# Mutating a minibinder against a Chloracidobacterium YddF family protein

The target was a YddF family protein from Chloracidobacterium, or possibly one domain of it. The site centred on an exposed β-strand and the loop leading into it.

Target sequence: MSNPADDPVQELGHSLHETPHQPAGLTTPSNRPSGRLLFLNASILTAYGVYRYEPVTPEAARQLIARFRQAGRTLYSAVGHRATAALMTRLLGIEVPFNRVTVEHLAGESAIVLRLNQRPPEGVVLSIADIEAIGYELGLVTRLE

Starting 63-residue binder: QRLLGKYGKYELREEINQKGRLVFVYTRKDEKGRPIFVIGPKVDSPEERERQIRDIIRLLERL

This is the structural model for those sequences.
Amino acid sequence: MSNPADDPVQELGHSLHETPHQPAGLTTPSNRPSGRLLFLNASILTAYGVYRYEPVTPEAARQLIARFRQAGRTLYSAVGHRATAALMTRLLGIEVPFNRVTVEHLAGESAIVLRLNQRPPEGVVLSIADIEAIGYELGLVTRLE
Amino acid sequence: QRLLGKYGKYELREEINQKGRLVFVYTRKDEKGRPIFVIGPKVDSPEERERQIRDIIRLLERL
């Protein structure tokens, strides 16, 4: 059982910005409700806050995604590693684009993350095959405060 | 990612965040064993550290 304080939060480089499908059609006074679902490669931690982590199955994650889409709420990817984005797309059955940006994880929001079971070597760009060989876990990180 | 101490149910670690800055990470588990973690600024004095952890505990006791 891993301690979230021991999770690697490491990103390098720069990236292109791409947003998945967006508008919340039912929110008339504001087009940007704060209740987004994020996709991250476990590097969520530029903001101070209180977070809870729990492992999730791909099926549970897909169900959560479906609920957000039905509610017209924003899905937003800030996955800054191409192989991770591709693997999440495969696992979740929706496009999770590569998007190396810093995103603010707001209070009340959740992020679907992909955690590696081991810390990758520094400076190595992992393929999907590398990620599968290392082993990984999907997780849900919710910012509580 | 260096363990700095324990405060009741909480472990304090020092980590480097995504932007390369040192932060304090306090971790405990909830009643279902799920990790809860709090990320805050690194503070340098023992007195500020004690104040920070008291504020965090007070916050978490509301959750």

All structures were modelled, so every effect on binding described here is a prediction, not a measurement.

Initially, the binder's fourth strand paired with the target strand: Pro35, Phe37 and Ile39 made backbone hydrogen bonds to target Tyr53, Tyr51 and Gly49, respectively. Between them, binder Ile36 lay against target Arg52 and binder Val38 against target Val50. The binder's helix reached the target's C-terminus.

A script chose the mutations, all in the binder. Each variant was built on and compared with the best design so far, called the template.

## p.Phe37Trp

This mutation was predicted to be neutral, and the template stayed. Tryptophan kept the backbone bond to target Tyr51 but traded packing on that residue for target Tyr53 and Arg115. The larger ring apparently redistributed contacts without a net gain.

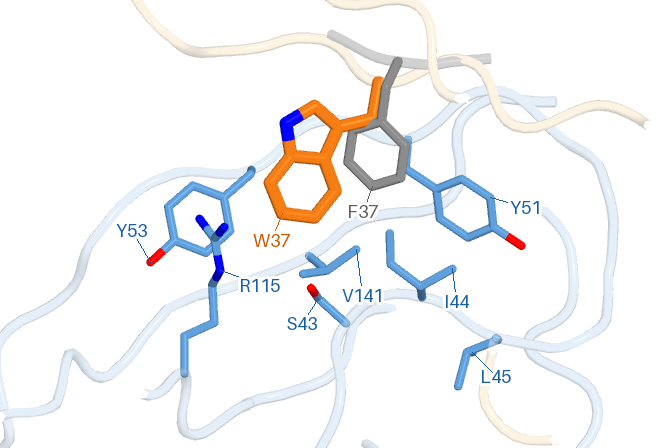
p.Phe37Trp near target Tyr51, Tyr53 and Arg115, with the old side chain gray, the new one orange and target residues blue. Each close-up shows one of several predicted models, with close polar atoms joined by dashes; the text counts only contacts that most of the models share.

## p.Gln1Met and p.Glu11Lys

The modelled interface improved, and both mutations entered the template. Neither position touched the target steadily before or after, although the pose shifted and binder Phe37 picked up target Val9. Direct contacts at the mutated positions did not explain the gain.

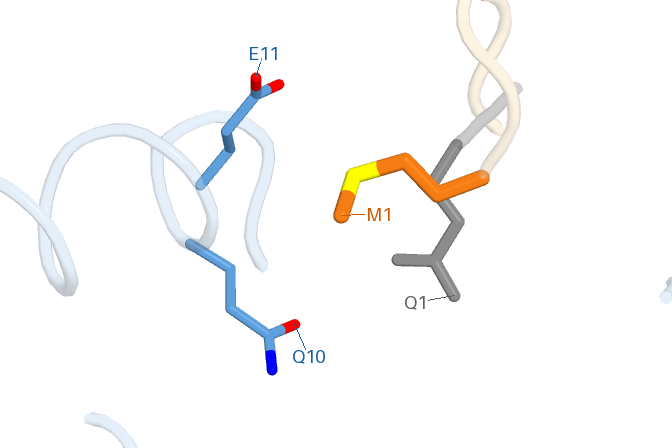
p.Gln1Met near target Gln10 and Glu11, with the old binder laid onto the new pose.

## p.Arg34Lys and p.Leu59Asn

This pair ranked worse. Lys34 left the like-charged target Arg52 and formed a salt bridge with target Glu54. In the helix, however, polar Asn59 lost leucine's packing on target Val50 and only grazed Glu145. The pose moved, and binder Ile36 came off target Arg52. Lost packing may have outweighed the better charge pairing.

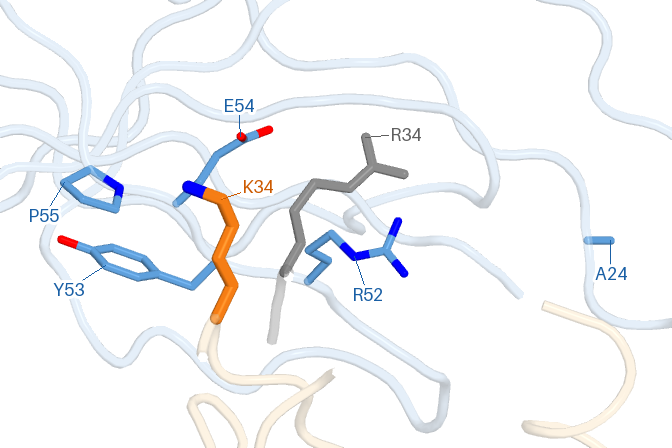
p.Arg34Lys beside target Arg52 and Glu54.

## p.Ile36Glu and p.Val38Arg

Computed binding fell sharply, leaving no reliable pose. Both mutations put charges on the pairing strand, where hydrophobic side chains had met target Arg52 and Val50. Arginine seemed a poor partner for valine, but its effect could not be separated from the glutamate's.

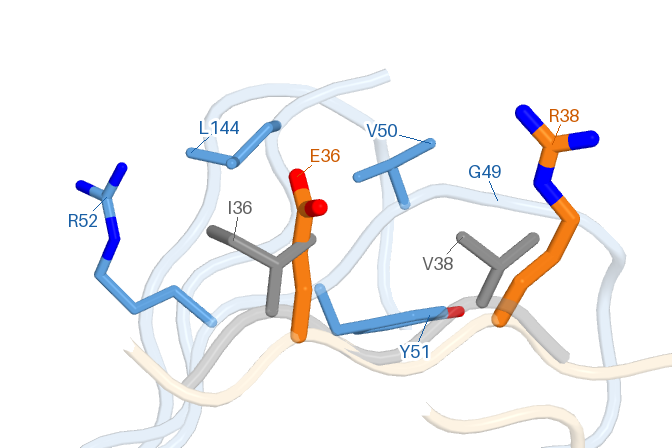
p.Ile36Glu and p.Val38Arg with target Val50, Arg52 and Leu144.

## p.Arg13Ile, p.Asn17Asp, p.Gln18Leu and p.Arg21Thr

Together these were predicted to be strongly deleterious, and the complex could not be modelled with confidence. Binder Gln18 had packed against target Ser43 and Thr46, whereas Arg13 and Asn17 made glancing contacts and Arg21 no steady ones. Losing the polar glutamine beside two hydroxyl groups was one possible cause.

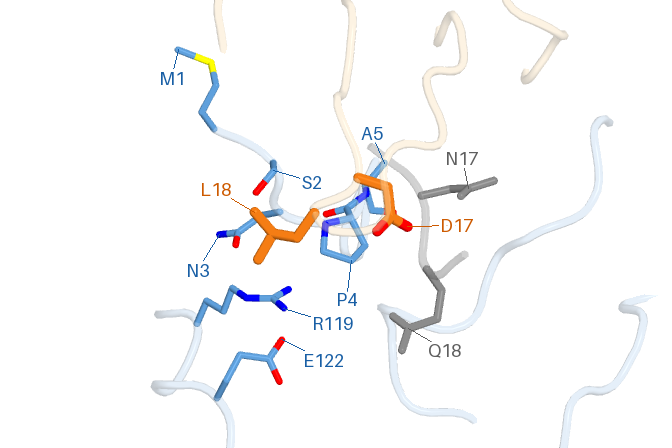
p.Gln18Leu and p.Asn17Asp laid onto the earlier pose, with target residues Met1 to Ala5, Arg119 and Glu122.

## p.Lys19Arg, p.Arg34Ala, p.Leu59Gly and p.Leu60Ile

The modelled interface deteriorated. In a shifted pose, Arg19 sat more firmly on target Thr46 and Thr102, and Ile60 still met target Val50. Ala34 lost target Glu54, however, and Gly59 lost Val50. Glycine also tends to destabilize helices, making this second replacement of Leu59 a plausible contributor.

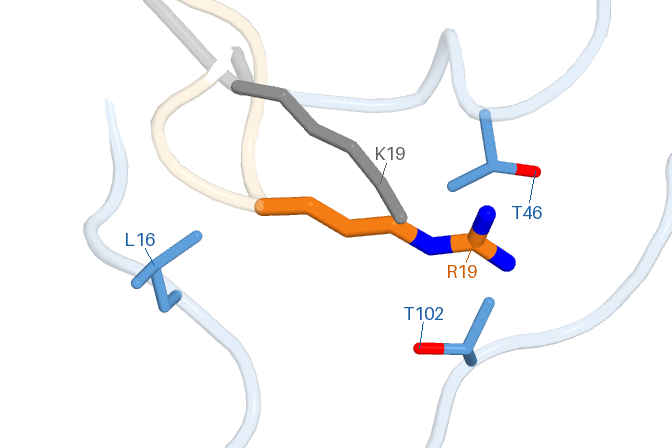
p.Lys19Arg with target Leu16, Thr46 and Thr102.

## p.Lys11Glu and p.Gly33Ala

This variant ranked far worse and had no dependable pose. Neither original residue had a steady target contact. The first mutation undid part of the earlier successful pair, and the second may have strained the backbone entering the pairing strand, but neither explanation was tested alone.

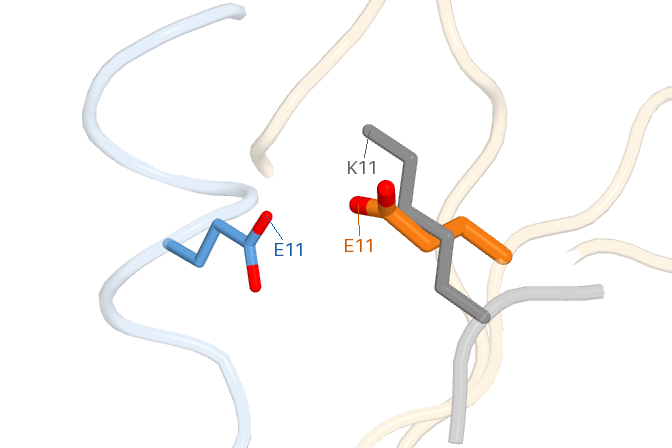
p.Lys11Glu laid onto the earlier pose, near target Glu11.

## p.Ile36Asp

Computed binding dropped steeply, and no convincing pose emerged. Aspartate could in principle pair with target Arg52, but it removed isoleucine's packing there and is a much poorer β-strand former. In this template, those costs presumably dominated.

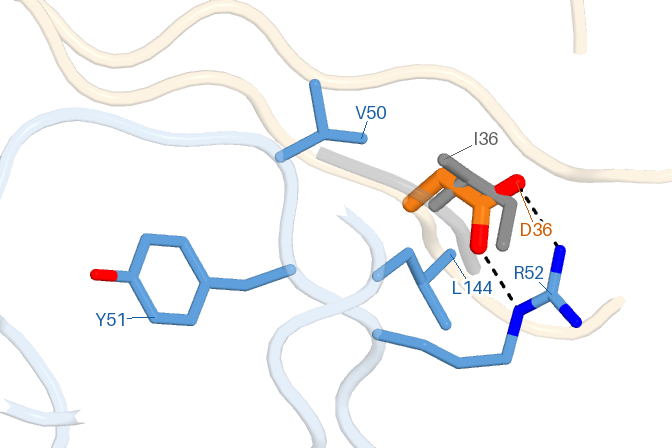
p.Ile36Asp with target Val50, Tyr51 and Arg52.

## p.Pro35Leu

The leucine variant was predicted to bind more tightly and became the template. The backbone bond to target Tyr53 persisted, while the pose shifted and binder Phe37 left target Val9. Proline lacks an amide hydrogen and fits strands poorly, so the benefit probably came from a more regular pairing strand.

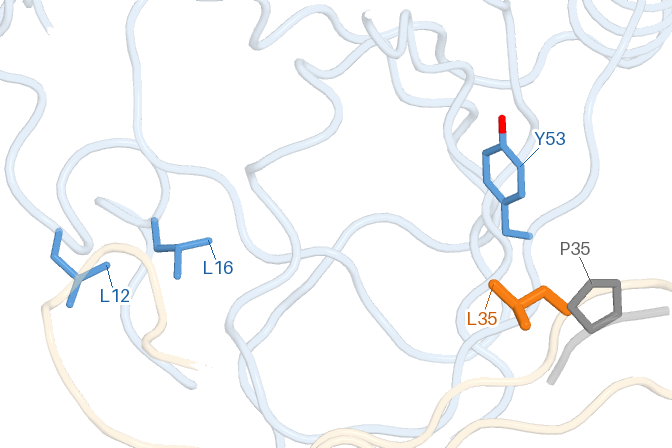
p.Pro35Leu with target Leu12, Leu16 and Tyr53.

## p.Arg34Ala and p.Leu35Phe

Computed binding was essentially unchanged, so the template was retained. Phe35 added packing on target Asp6, Asp7, Pro8 and Tyr53. Ala34 gave up target Glu54 but removed a positive charge beside target Arg52, which now formed a salt bridge with binder Asp30. The extra contacts brought no net advantage.

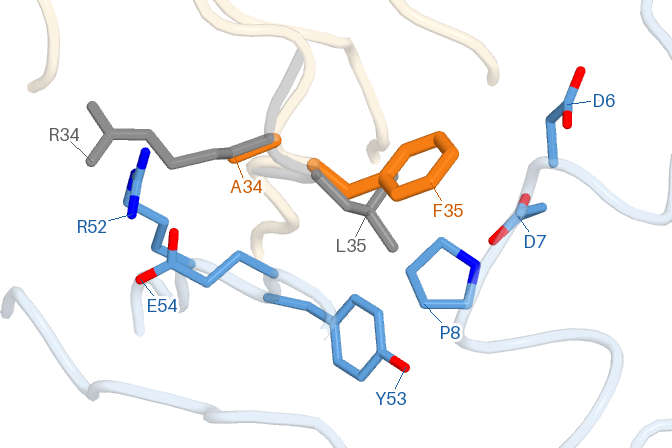
p.Leu35Phe and p.Arg34Ala with target Asp6 to Pro8 and Arg52 to Glu54, the old binder laid onto the new pose.

## p.Lys6Arg and p.Gly40Arg

This pair ranked better and was carried forward. Position 6 stayed clear of the target. Gly40 had brushed target Tyr48, and Arg40 extended that light contact to Gly49 and Val50. Replacing a flexible glycine might have steadied the strand, though neither mutation was isolated.

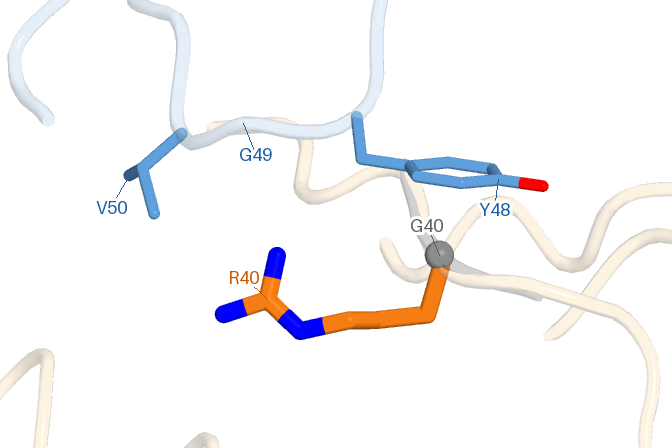
p.Gly40Arg beside target Tyr48, Gly49 and Val50, with the old binder laid onto the new pose.

## p.Ile36Asp and p.Arg58Lys

The combination was predicted to be severely deleterious, with no trustworthy pose. Binder Arg58 had made no steady target contact and its replacement was conservative, so losing Ile36 against target Arg52 was the likelier cause.

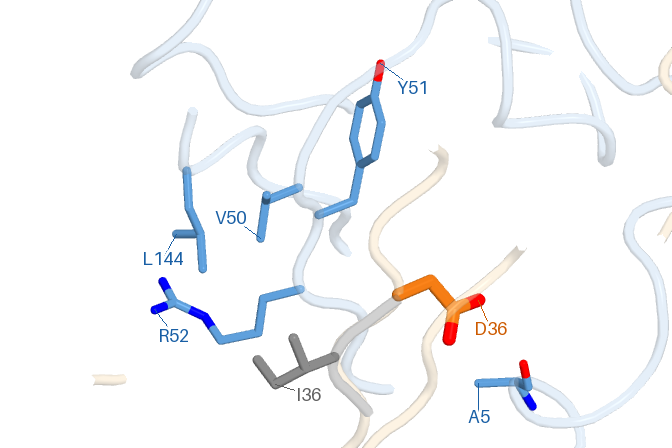
p.Ile36Asp laid onto the earlier pose, with target Val50, Tyr51 and Arg52.

## p.Lys42Tyr

This variant was predicted to bind more weakly. Neither lysine nor tyrosine at this loop position engaged the target steadily, and binder Phe37 even gained target Leu12. The contacts left the decline unexplained.

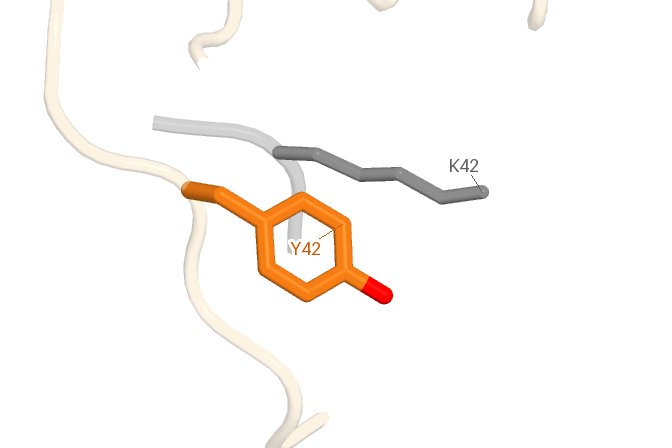
p.Lys42Tyr, with no target residue close enough to draw.

## p.Lys29Tyr and p.Ile36Asp

The modelled interface deteriorated drastically, and the binder's placement became uncertain. Binder Lys29 had no steady target partner, and tyrosine there evidently could not compensate for removing Ile36 from target Arg52.

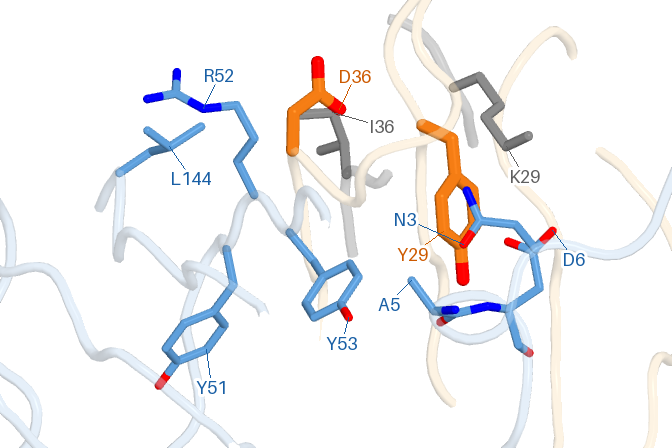
p.Ile36Asp and p.Lys29Tyr laid onto the earlier pose, with target Asp6, Arg52 and Tyr53.

## p.Ile36Asp in the updated template

Alone, this mutation again ranked far worse and yielded no reliable pose. Having Leu35, Arg6 and Arg40 in the binder was therefore insufficient to support aspartate opposite target Arg52.

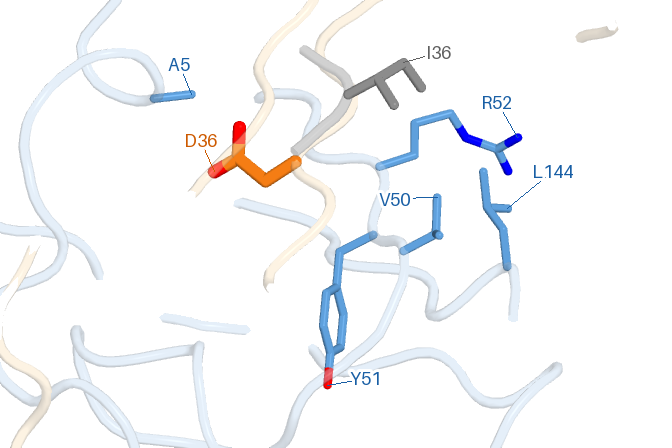
p.Ile36Asp laid onto the earlier pose, near target Val50, Arg52 and Leu144.

## p.Gln18Thr, p.Lys19Ile, p.Val38Leu and p.Leu60Trp

Computed binding went down substantially, although a pose was retained. Thr18 packed on target Ser43 and Thr46, and Ile19 made no steady contact. Leu38 still met target Val50, but Trp60 lost leucine's slight touch there. The contacts hardly accounted for so large a drop; bulkier side chains near target Val50 may have fitted poorly.

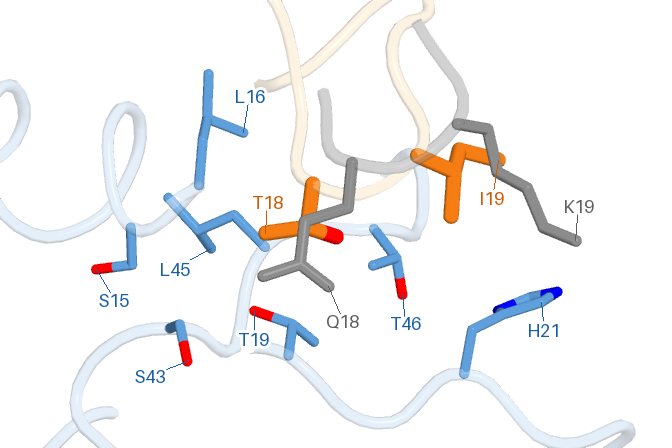
p.Gln18Thr and p.Lys19Ile with target Ser43, Leu45 and Thr46, the old binder laid onto the new pose.

## p.Arg13Met and p.Val38Arg

These were predicted to be highly deleterious, and no pose could be assigned confidently. Binder Arg13 had lacked steady contacts, whereas Val38 had packed on target Val50. This second collapse with Arg38 suggested that a long, charged side chain did not suit that hydrophobic spot.

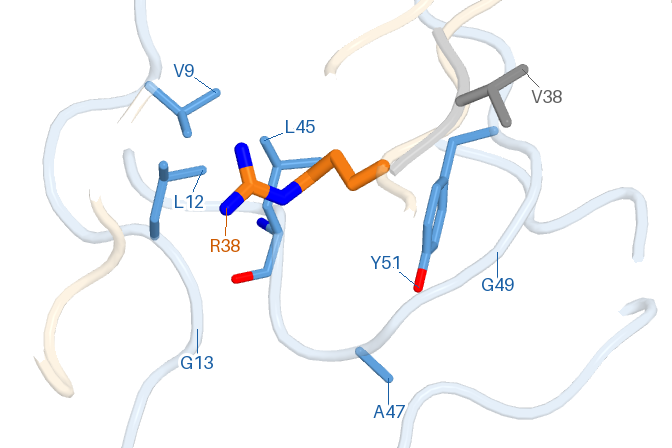
p.Val38Arg laid onto the earlier pose, with target Leu45, Gly49 and Tyr51.

## p.Arg13Tyr, p.Glu15Ala, p.Ile36Asp and p.Ile56Ser

The modelled interface improved, and all four mutations joined the template. Asp36 now formed a salt bridge with target Arg52. Ala15 grazed target Leu45 where glutamate had grazed Pro8, while Tyr13 and Ser56 made no steady contacts. Elsewhere, binder Asn17 packed on target Leu45, binder Gln18 hydrogen-bonded to the backbones of target Leu45 and Val103, and binder Leu59 left target Glu145.

Since aspartate alone had ranked far worse in the same template, one or more companion mutations made the difference. Perhaps they let the binder settle against the target loops, providing a second anchor.

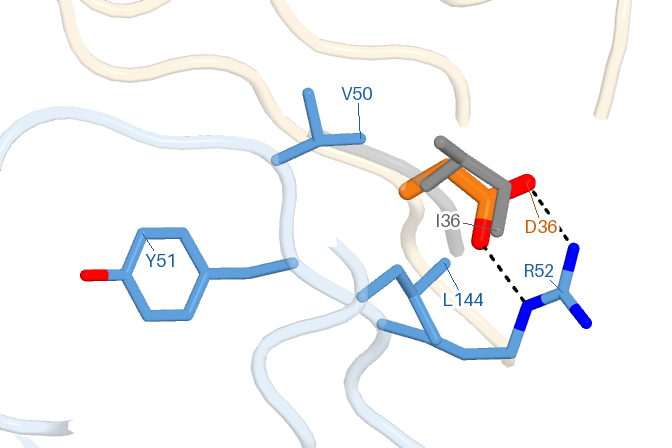
p.Ile36Asp with target Val50, Tyr51, Arg52 and Leu144.

## p.Gln18Ser, p.Arg34Glu, p.Val38Leu and p.Ile39Val

This variant was predicted to bind much more weakly and was discarded. The pose shifted, and Ser18 kept only target Thr46, losing both hydrogen bonds and the packing on Ile44 and Thr102. Val39 no longer reached target Leu45, while Leu38 stayed on Val50. Glu34 gained a salt bridge to target Arg52 but sat near the like-charged Glu54. The shorter side chains at 18 and 39 plausibly loosened the hold on the target loops.

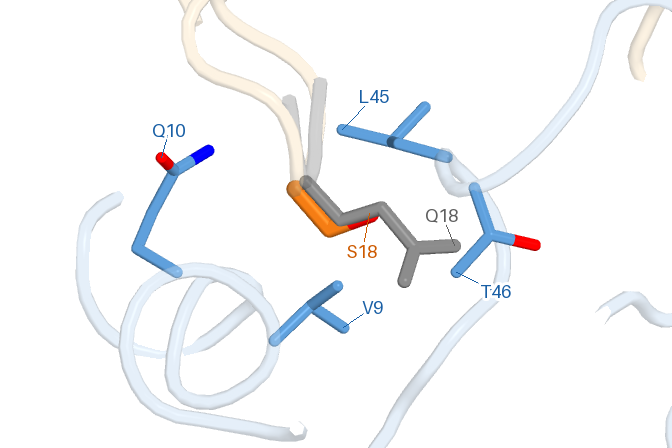
p.Gln18Ser near target Leu45 and Thr46, with the old binder laid onto the new pose.

## What the predictions favored

The best design ranked far better than the start and had a confidently modelled interface. It carried p.Gln1Met, p.Lys6Arg, p.Glu11Lys, p.Arg13Tyr, p.Glu15Ala, p.Pro35Leu, p.Ile36Asp, p.Gly40Arg and p.Ile56Ser.

Final sequence: MRLLGRYGKYKLYEAINQKGRLVFVYTRKDEKGRLDFVIRPKVDSPEERERQIRDSIRLLERL

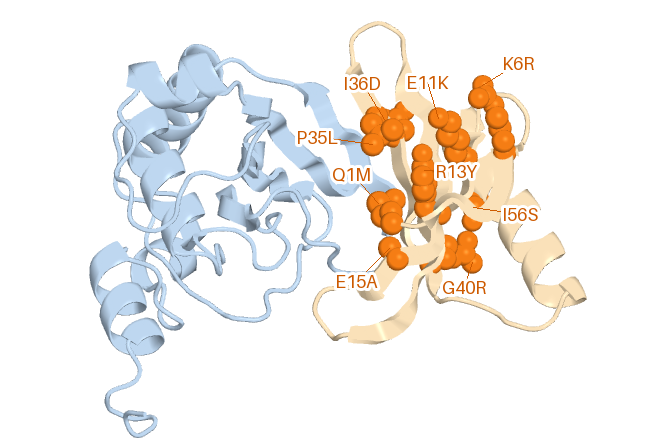
The final complex, with the target pale blue, the binder pale orange and side chains differing from the start as orange spheres.

Above all, the predictions favored a regular binder strand paired with target Gly49, Tyr51 and Tyr53. Leucine suited position 35 better than proline. Hydrophobic side chains carried the rest: Phe37 on target Tyr51 and Val141, compact Val38 on target Val50, and Ile39 on target Leu45, Tyr48 and Tyr51. Larger rings at 35 or 37 brought no evident gain.

On the flanks, the models favored a long polar Gln18 reaching the target loops at Leu45 and Val103. At the other side, binder Leu63 packed on target Val50 and Leu144, and binder Arg62 paired with target Glu145, though neither was varied.

Opposite target Arg52, isoleucine worked at position 36, while aspartate was favored only alongside the Tyr13, Ala15 and Ser56 set. Otherwise, the predictions argued against an acid there, and against tyrosine at 42. Variants that enlarged Val38, replaced Gln18, or swapped Leu59 for asparagine or glycine all ranked worse, though always with other mutations present.